# Designing a minibinder for ribosome-binding factor A

Target, ribosome-binding factor A from the Terrabacteria group: MSSRRRQQVGDLIRDHVSEILASEMKDPRLGMVSITHVEMSPDLRYATLNTSVYGSEEEQQETIQALSGASGYIRRLLAPRMRIRHIPSIRFRLDHSMEHAEQITRTLNEIQPQDDETTSEKKDDESTRS

Starting binder, 70 residues with three helices: SRLARIFDRIARRYRPTPATERNIRSHFERAEREKGPGSEEALKILQFFAYVAYKEYYYRELYEGRRRRQ

Structure prediction before any mutation:
Amino acid sequence: MSSRRRQQVGDLIRDHVSEILASEMKDPRLGMVSITHVEMSPDLRYATLNTSVYGSEEEQQETIQALSGASGYIRRLLAPRMRIRHIPSIRFRLDHSMEHAEQITRTLNEIQPQDDETTSEKKDDESTRS
Amino acid sequence: SRLARIFDRIARRYRPTPATERNIRSHFERAEREKGPGSEEALKILQFFAYVAYKEYYYRELYEGRRRRQ
């Protein structure tokens, strides 16, 4: 199977599972999740869904466990959405790469023109009443 | 709201999947409605959106680099 086909299948799985999570599984316990990237095994038997989860570390782990418990159900919902003979087994993996955190902070600073007046300069803000 | 405009700019810059954008946008809009525009909760959701949008962009670029090698 060519690498282009593996990428195409992975992208389709990402899109369809994202739709399934958003519309078919309206479970408030799942919170806010995003499938950021799908890694396909070379034989297309396994799809690993890299998943970002809003919440504390503990909440993130609980959400991944819930998704993993529902993986068979999600796979069944995925099957009619895909036009391939064999739907891969899906696994959810928590995405926690710290290397991207600084990039995201820069992005928010560029887009959100918050003040960066250095707070170290203005400490005399107390109270002069009158 | 200002945070909503930032949300839209992140979406345009990084082009996350429509499902990701809709899902997180719905939570963001709920937070602004219930806790107020510019609330701490709305900001945290916006930060999460920026994180996931960038991650999708990062992996897309990584795979395009891998494709050029083939």

The site centres on target strands carrying Val33 to His37 and Ser52, with Met32 and Tyr54 in adjoining loops. Helical parts of the target add a polar stretch from Gln7 to Glu19 and the hydrophobic side chains Ile104, Leu108 and Ile111.

Nothing here is measured: all structures and effects on binding are a model's predictions. Each variant changes binder residues in the best design so far, called the reference, and replaces it only if predicted to be better.

## 1. Tyr51His + Glu56Gln

Problem: Binder Tyr51 rests against target Ile104, and binder Glu56 against target Thr36. Is Tyr51His + Glu56Gln predicted to improve on the starting design?

Solution: Yes, an improvement, and this becomes the reference. Both contacts survive, while His51 adds a hydrogen bond to target Ser52 and Gln56 adds one to the backbone of target Ile35. These bonds to the strands may outweigh binder Tyr63 losing touch with target His37, though neither change can be credited alone.

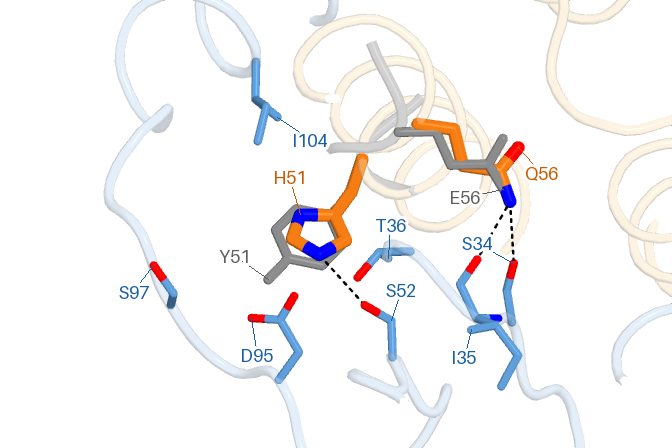
Tyr51His + Glu56Gln near target Ile35, Thr36, Ser52 and Ile104, with old side chains gray, new ones orange and target residues blue. The close-ups each come from a single predicted structure, whose polar contacts are dashed; some don't hold up in repeat predictions, and the text doesn't count them.

## 2. Thr20Ile + Lys44Tyr

Problem: Binder Thr20 hydrogen-bonds to target Ser34, and binder Lys44 lies against target Tyr54. Pick the word for this variant's predicted binding: stronger or weaker?

Solution: Weaker, by far. Ile20 touches target Ser18, Ser34 and Ile35 without the hydrogen bond, and Tyr44 still meets target Tyr54. A larger, nonpolar side chain may sit poorly between the serines, although either change could be responsible.

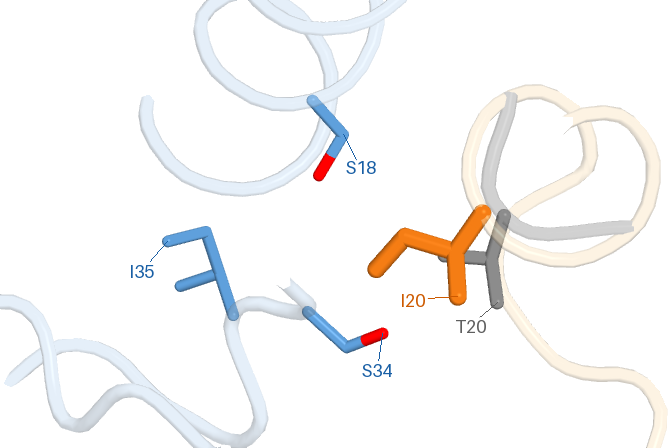
Thr20Ile beside target Ser18, Ser34 and Ile35.

## 3. Arg2Lys + Tyr58Gln

Problem: Binder Arg2 forms a salt bridge with target Glu117, and binder Tyr58 touches target His100. Arg2Lys + Tyr58Gln: keep or toss?

Solution: Either. Predicted binding is about the same, so the reference stays. Neither new residue holds a steady contact, and binder Ala19 parts from target Glu19, suggesting that these interactions contribute little.

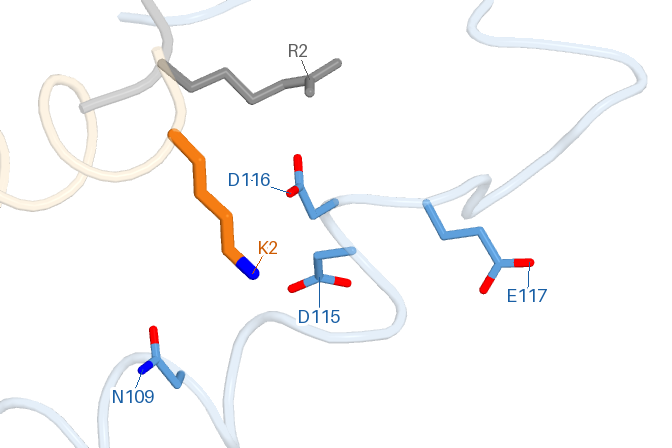
Arg2Lys with target Asn109, Asp115, Asp116 and Glu117.

## 4. Ile10His + Ile45Trp

Problem: Binder Ile10 grazes target Ile111, while binder Ile45 nestles against target Met32 and Tyr54. Is this variant predicted to improve on the reference?

Solution: No, a large step backward. His10 meets target Thr107 and Trp45 keeps the old partners, but binder Ile24 and Phe48 both lose target Met32. The bulky indole may disrupt this hydrophobic cluster, and a cost from His10 is also possible.

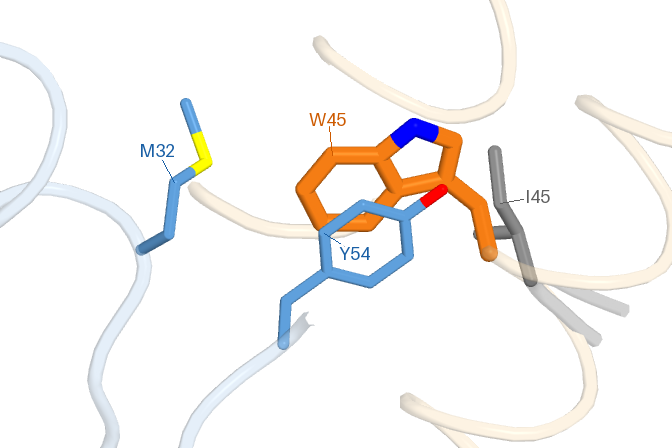
Ile45Trp beside target Met32 and Tyr54.

## 5. Arg9His + His27Tyr

Problem: Binder Arg9 has no steady partner here, and binder His27 leans on target Met32. Is predicted binding stronger or weaker with these changes?

Solution: Neither; about equal, and the reference stands. His9 reaches target Ile111, while Tyr27 keeps target Met32 and hydrogen-bonds to the backbone of target Gly31. The added contacts bring no evident gain in this pairing.

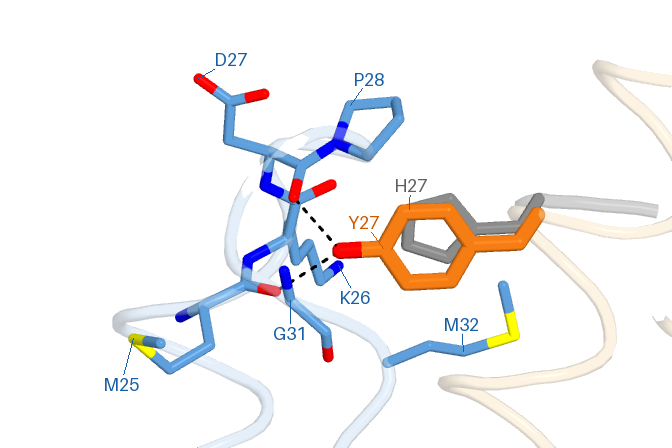
His27Tyr near target Gly31 and Met32.

## 6. Tyr63Thr + Arg66Ser

Problem: Binder Tyr63 sits against target Gln7, which binder Arg66 only brushes. Tyr63Thr + Arg66Ser: keep or toss?

Solution: Either. Modelled binding hardly moves, and neither change is carried forward. Thr63 still touches target Gln7, while Ser66 has no lasting contact. Large side chains seem unnecessary at this edge.

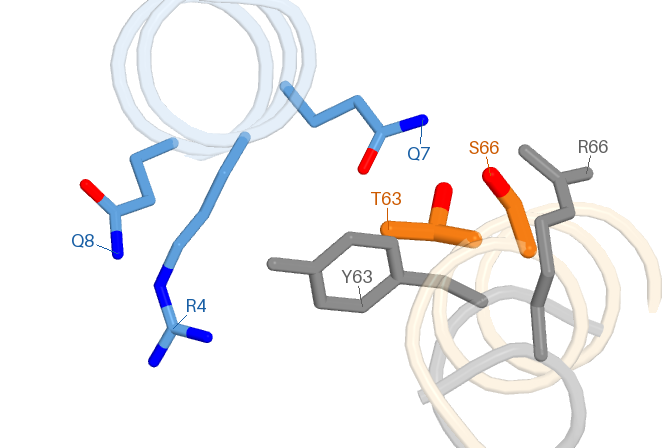
Tyr63Thr + Arg66Ser with target Arg4, Gln7 and Gln8.

## 7. Ala19Phe + Pro37Thr

Problem: Binder Ala19 lies against target Ser18 and Glu19, while Pro37, in a binder loop, has no steady target contact. Would you expect an improvement?

Solution: No, the prediction is roughly equal. Phe19 only skims target Asp15, Thr37 finds no partner, and binder Arg22 loses its salt bridge to target Glu19. The contacts do not explain why these losses are tolerated.

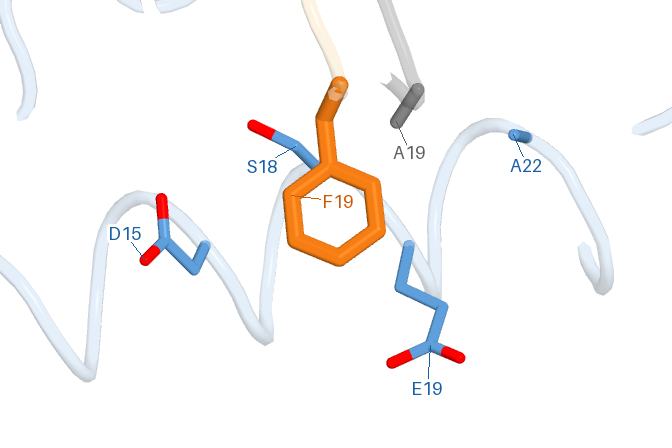
Ala19Phe with target Asp15, Ser18, Glu19 and Ala22.

## 8. Thr17Ile + His27Tyr

Problem: Binder loop residue Thr17 touches target Arg14, and binder His27 touches target Met32. Choose the word for this variant's predicted binding: stronger or weaker?

Solution: Stronger, and both changes enter the reference. Ile17 stays on target Arg14, perhaps suiting the hydrocarbon part of that side chain. Tyr27 keeps target Met32 and again bonds to the target's Gly31 backbone, while binder Asn23 gains target Ala22. Variant 5 suggests that Tyr27 may not suffice, but Ile17 is not tested alone.

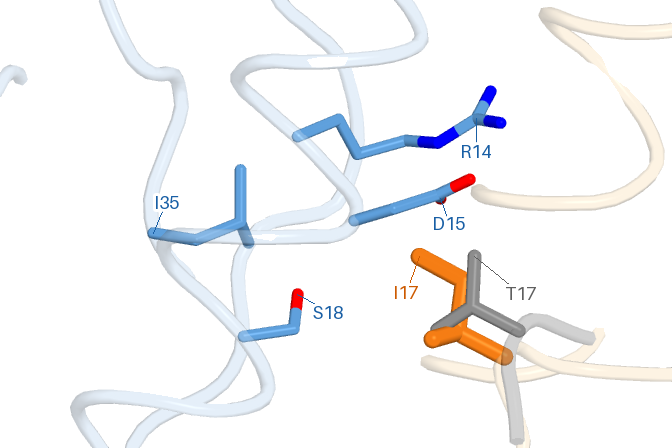
Thr17Ile near target Arg14, Asp15, Ser18 and Ile35.

## 9. Arg5Tyr + Arg9His

Problem: Binder Arg5 lacks a steady partner, and binder Arg9 now touches target Ile111. Arg5Tyr + Arg9His: keep or toss?

Solution: Either. Computed binding is essentially unaffected, so the reference remains. Both new rings lie against target Ile111, suggesting that extra packing from this part of the first helix earns little.

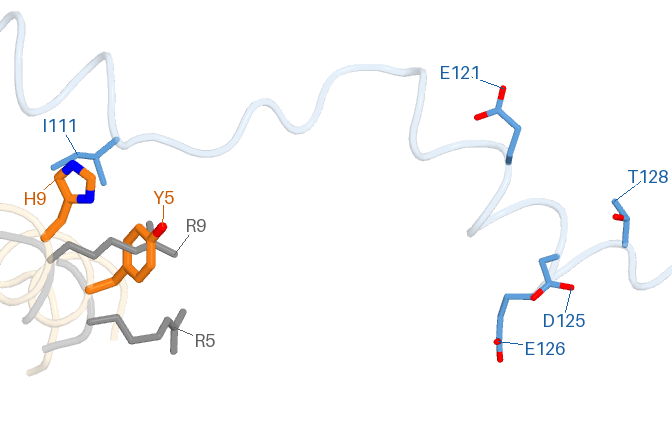
Arg5Tyr + Arg9His with target Ile111, Glu121 and Asp125.

## 10. Leu43Phe + Ala50Met

Problem: Binder Leu43 makes no lasting target contact, and binder Ala50 meets target Leu108. Is this variant predicted to beat the reference?

Solution: No, roughly equal. Phe43 grazes target Gln112, and Met50 spans target Thr107 and Leu108. There seems to be room for larger side chains here, but little reward.

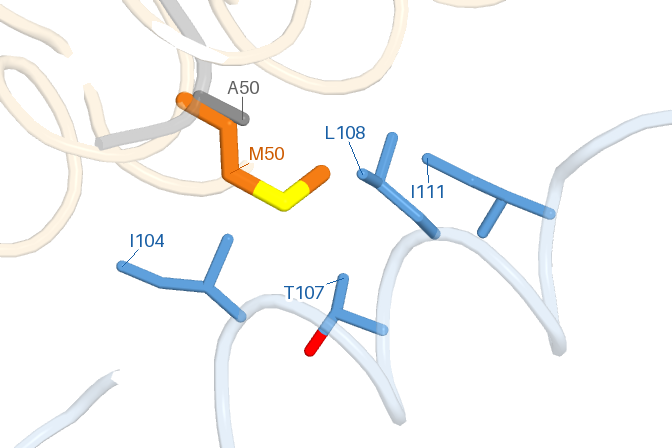
Ala50Met near target Ile104, Thr107, Leu108 and Ile111.

## 11. Ile17His + Ile24Gln

Problem: Binder Ile17 rests on target Arg14, and binder Ile24 on target Met32. Is this variant's modelled binding stronger or weaker?

Solution: Much weaker. Both contacts persist, and new hydrogen bonds join His17 to target Asp15 and Gln24 to target Ser34. Polar groups must shed water to enter an interface, and these bonds probably fail to repay that cost and the loss of two hydrophobic side chains.

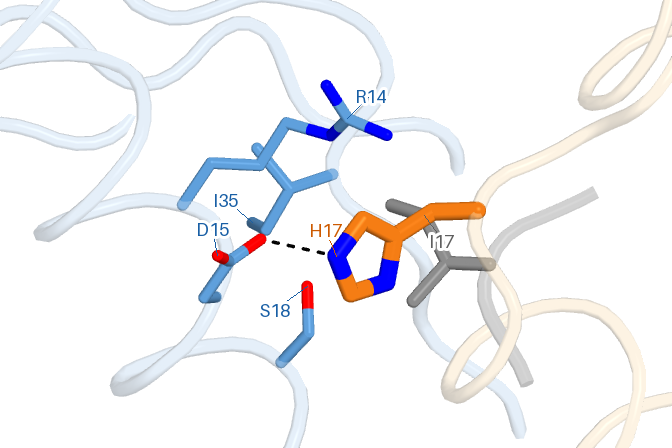
Ile17His near target Arg14, Asp15, Ser18 and Ile35.

## 12. Leu43Tyr + Ile45Glu

Problem: Binder Leu43 has no regular partner, whereas binder Ile45 contacts target Met32 and Tyr54. Leu43Tyr + Ile45Glu: keep or toss?

Solution: Toss; predicted binding worsens greatly. The binder cannot be placed reliably, so its new contacts are unknown. A charge in the hydrophobic cluster is a plausible cause, consistent with variant 4, although Tyr43 may contribute.

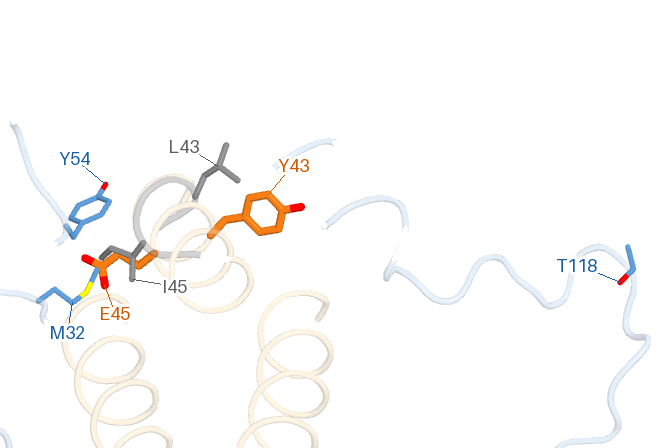
Leu43Tyr + Ile45Glu with target Met32, Tyr54 and Thr118.

## 13. Arg9Asn + Lys55Thr

Problem: Binder Arg9 touches target Ile111. Binder Lys55 meets target Thr36 and forms a salt bridge with target Asp95. Do these changes bring a predicted improvement?

Solution: No, about level. Asn9 holds no contact, while Thr55 keeps target Thr36 and hydrogen-bonds to target Ser97. That bond may offset the lost salt bridge.

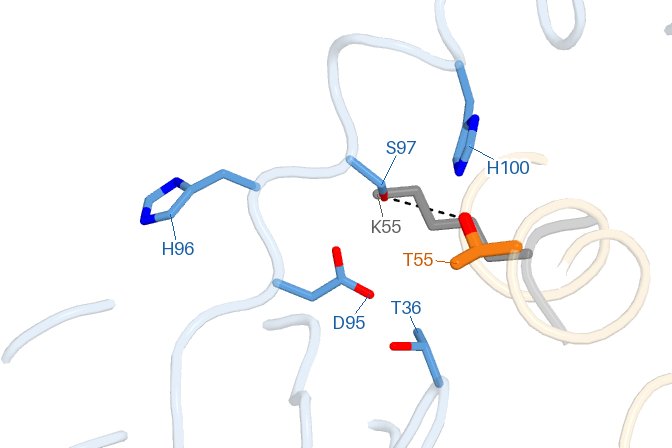
Lys55Thr near target Thr36, Asp95 and Ser97.

## 14. Thr20Ile + Tyr59Trp

Problem: Binder Thr20 now only brushes target Ser18 and Ser34, and binder Tyr59 lies on target His37. Which word fits this variant's predicted binding: stronger or weaker?

Solution: Far weaker. Ile20 presses against both serines, and Trp59 keeps target His37. Binder Ile17 gains target Ser18, but binder Ala19, Asn23 and Tyr54 lose target Ser18, Ala22 and His100, respectively. Together with variant 2, this suggests that isoleucine at position 20 unsettles the fit, though neither variant isolates it.

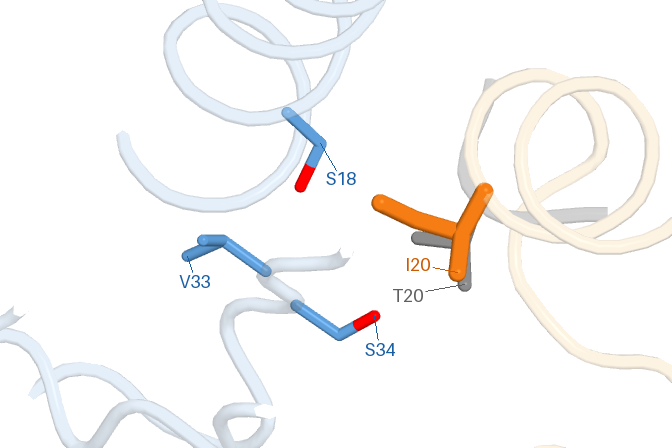
Thr20Ile beside target Ser18, Val33 and Ser34.

## 15. Tyr63Asp + Arg69Pro

Problem: Binder Tyr63 touches and hydrogen-bonds to target Gln7, while Arg69, in the binder's tail, has no steady partner. Tyr63Asp + Arg69Pro: keep or toss?

Solution: Keep; predicted binding improves, making this the reference. Asp63 touches target Gln7 without the hydrogen bond and sits near the like charge of target Asp11. Pro69 makes no lasting contact. These contacts do not explain the gain.

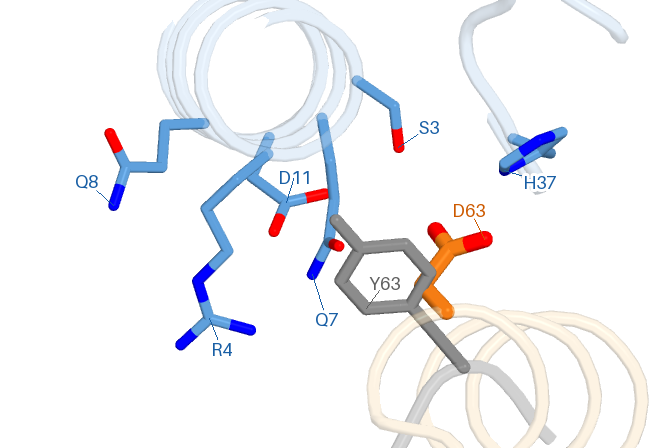
Tyr63Asp with target Arg4, Gln7, Asp11 and His37.

## 16. Arg5Tyr + Ala19Lys

Problem: Binder Arg5 skims target Pro113, and binder Ala19 sits against target Ser18 and Glu19. Is this variant predicted to improve on the reference?

Solution: No, a step backward. Tyr5 meets target Gln112, and Lys19 forms a salt bridge with target Glu19. Binder Arg22 loses its own bridge to that glutamate, and binder Asn23 loses target Ala22. Lysine may displace its neighbours, but the lost bridge is unlikely to be the whole cause, since variant 7 tolerates that loss.

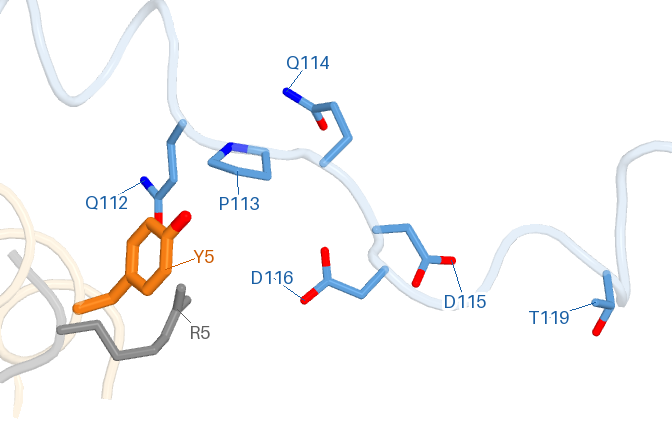
Arg5Tyr near target Gln112, Pro113 and Gln114.

## What the target wants from a binder

Variant 15 is the best design overall, predicted to be far better than the start. It carries Thr17Ile + His27Tyr + Tyr51His + Glu56Gln + Tyr63Asp + Arg69Pro, and its interface is modelled with confidence.

Final binder: SRLARIFDRIARRYRPIPATERNIRSYFERAEREKGPGSEEALKILQFFAHVAYKQYYYRELDEGRRRPQ

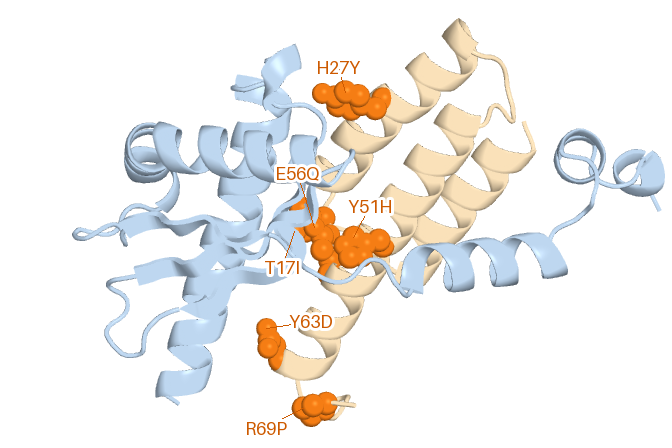
The final complex, with the target pale blue, the binder pale orange and side chains that differ from the start as orange spheres.

The predictions favor a hydrophobic centre, with binder Ile24, Ile45 and Phe48 around target Met32 and the latter two also against target Tyr54. Around it, they favor side chains able to form hydrogen bonds: binder Tyr27 and Gln56 reach the target backbone at Gly31 and Ile35, and binder His51 reaches target Ser52 and the Ser97 backbone. The best design also sets a nonpolar Ile17 against target Arg14 and keeps binder positions 19 and 20 small. Binder Asp63 and Pro69 are favored as a pair, for unclear reasons.

With the caution that all changes come in pairs, the predictions argue against great bulk or charge at binder position 45, isoleucine at 20, polar replacements at 17 and 24 together, and possibly lysine at 19. Extra contacts along target Thr107 to Gln112 bring little, and a new hydrogen bond or salt bridge appears to be a poor trade for established packing.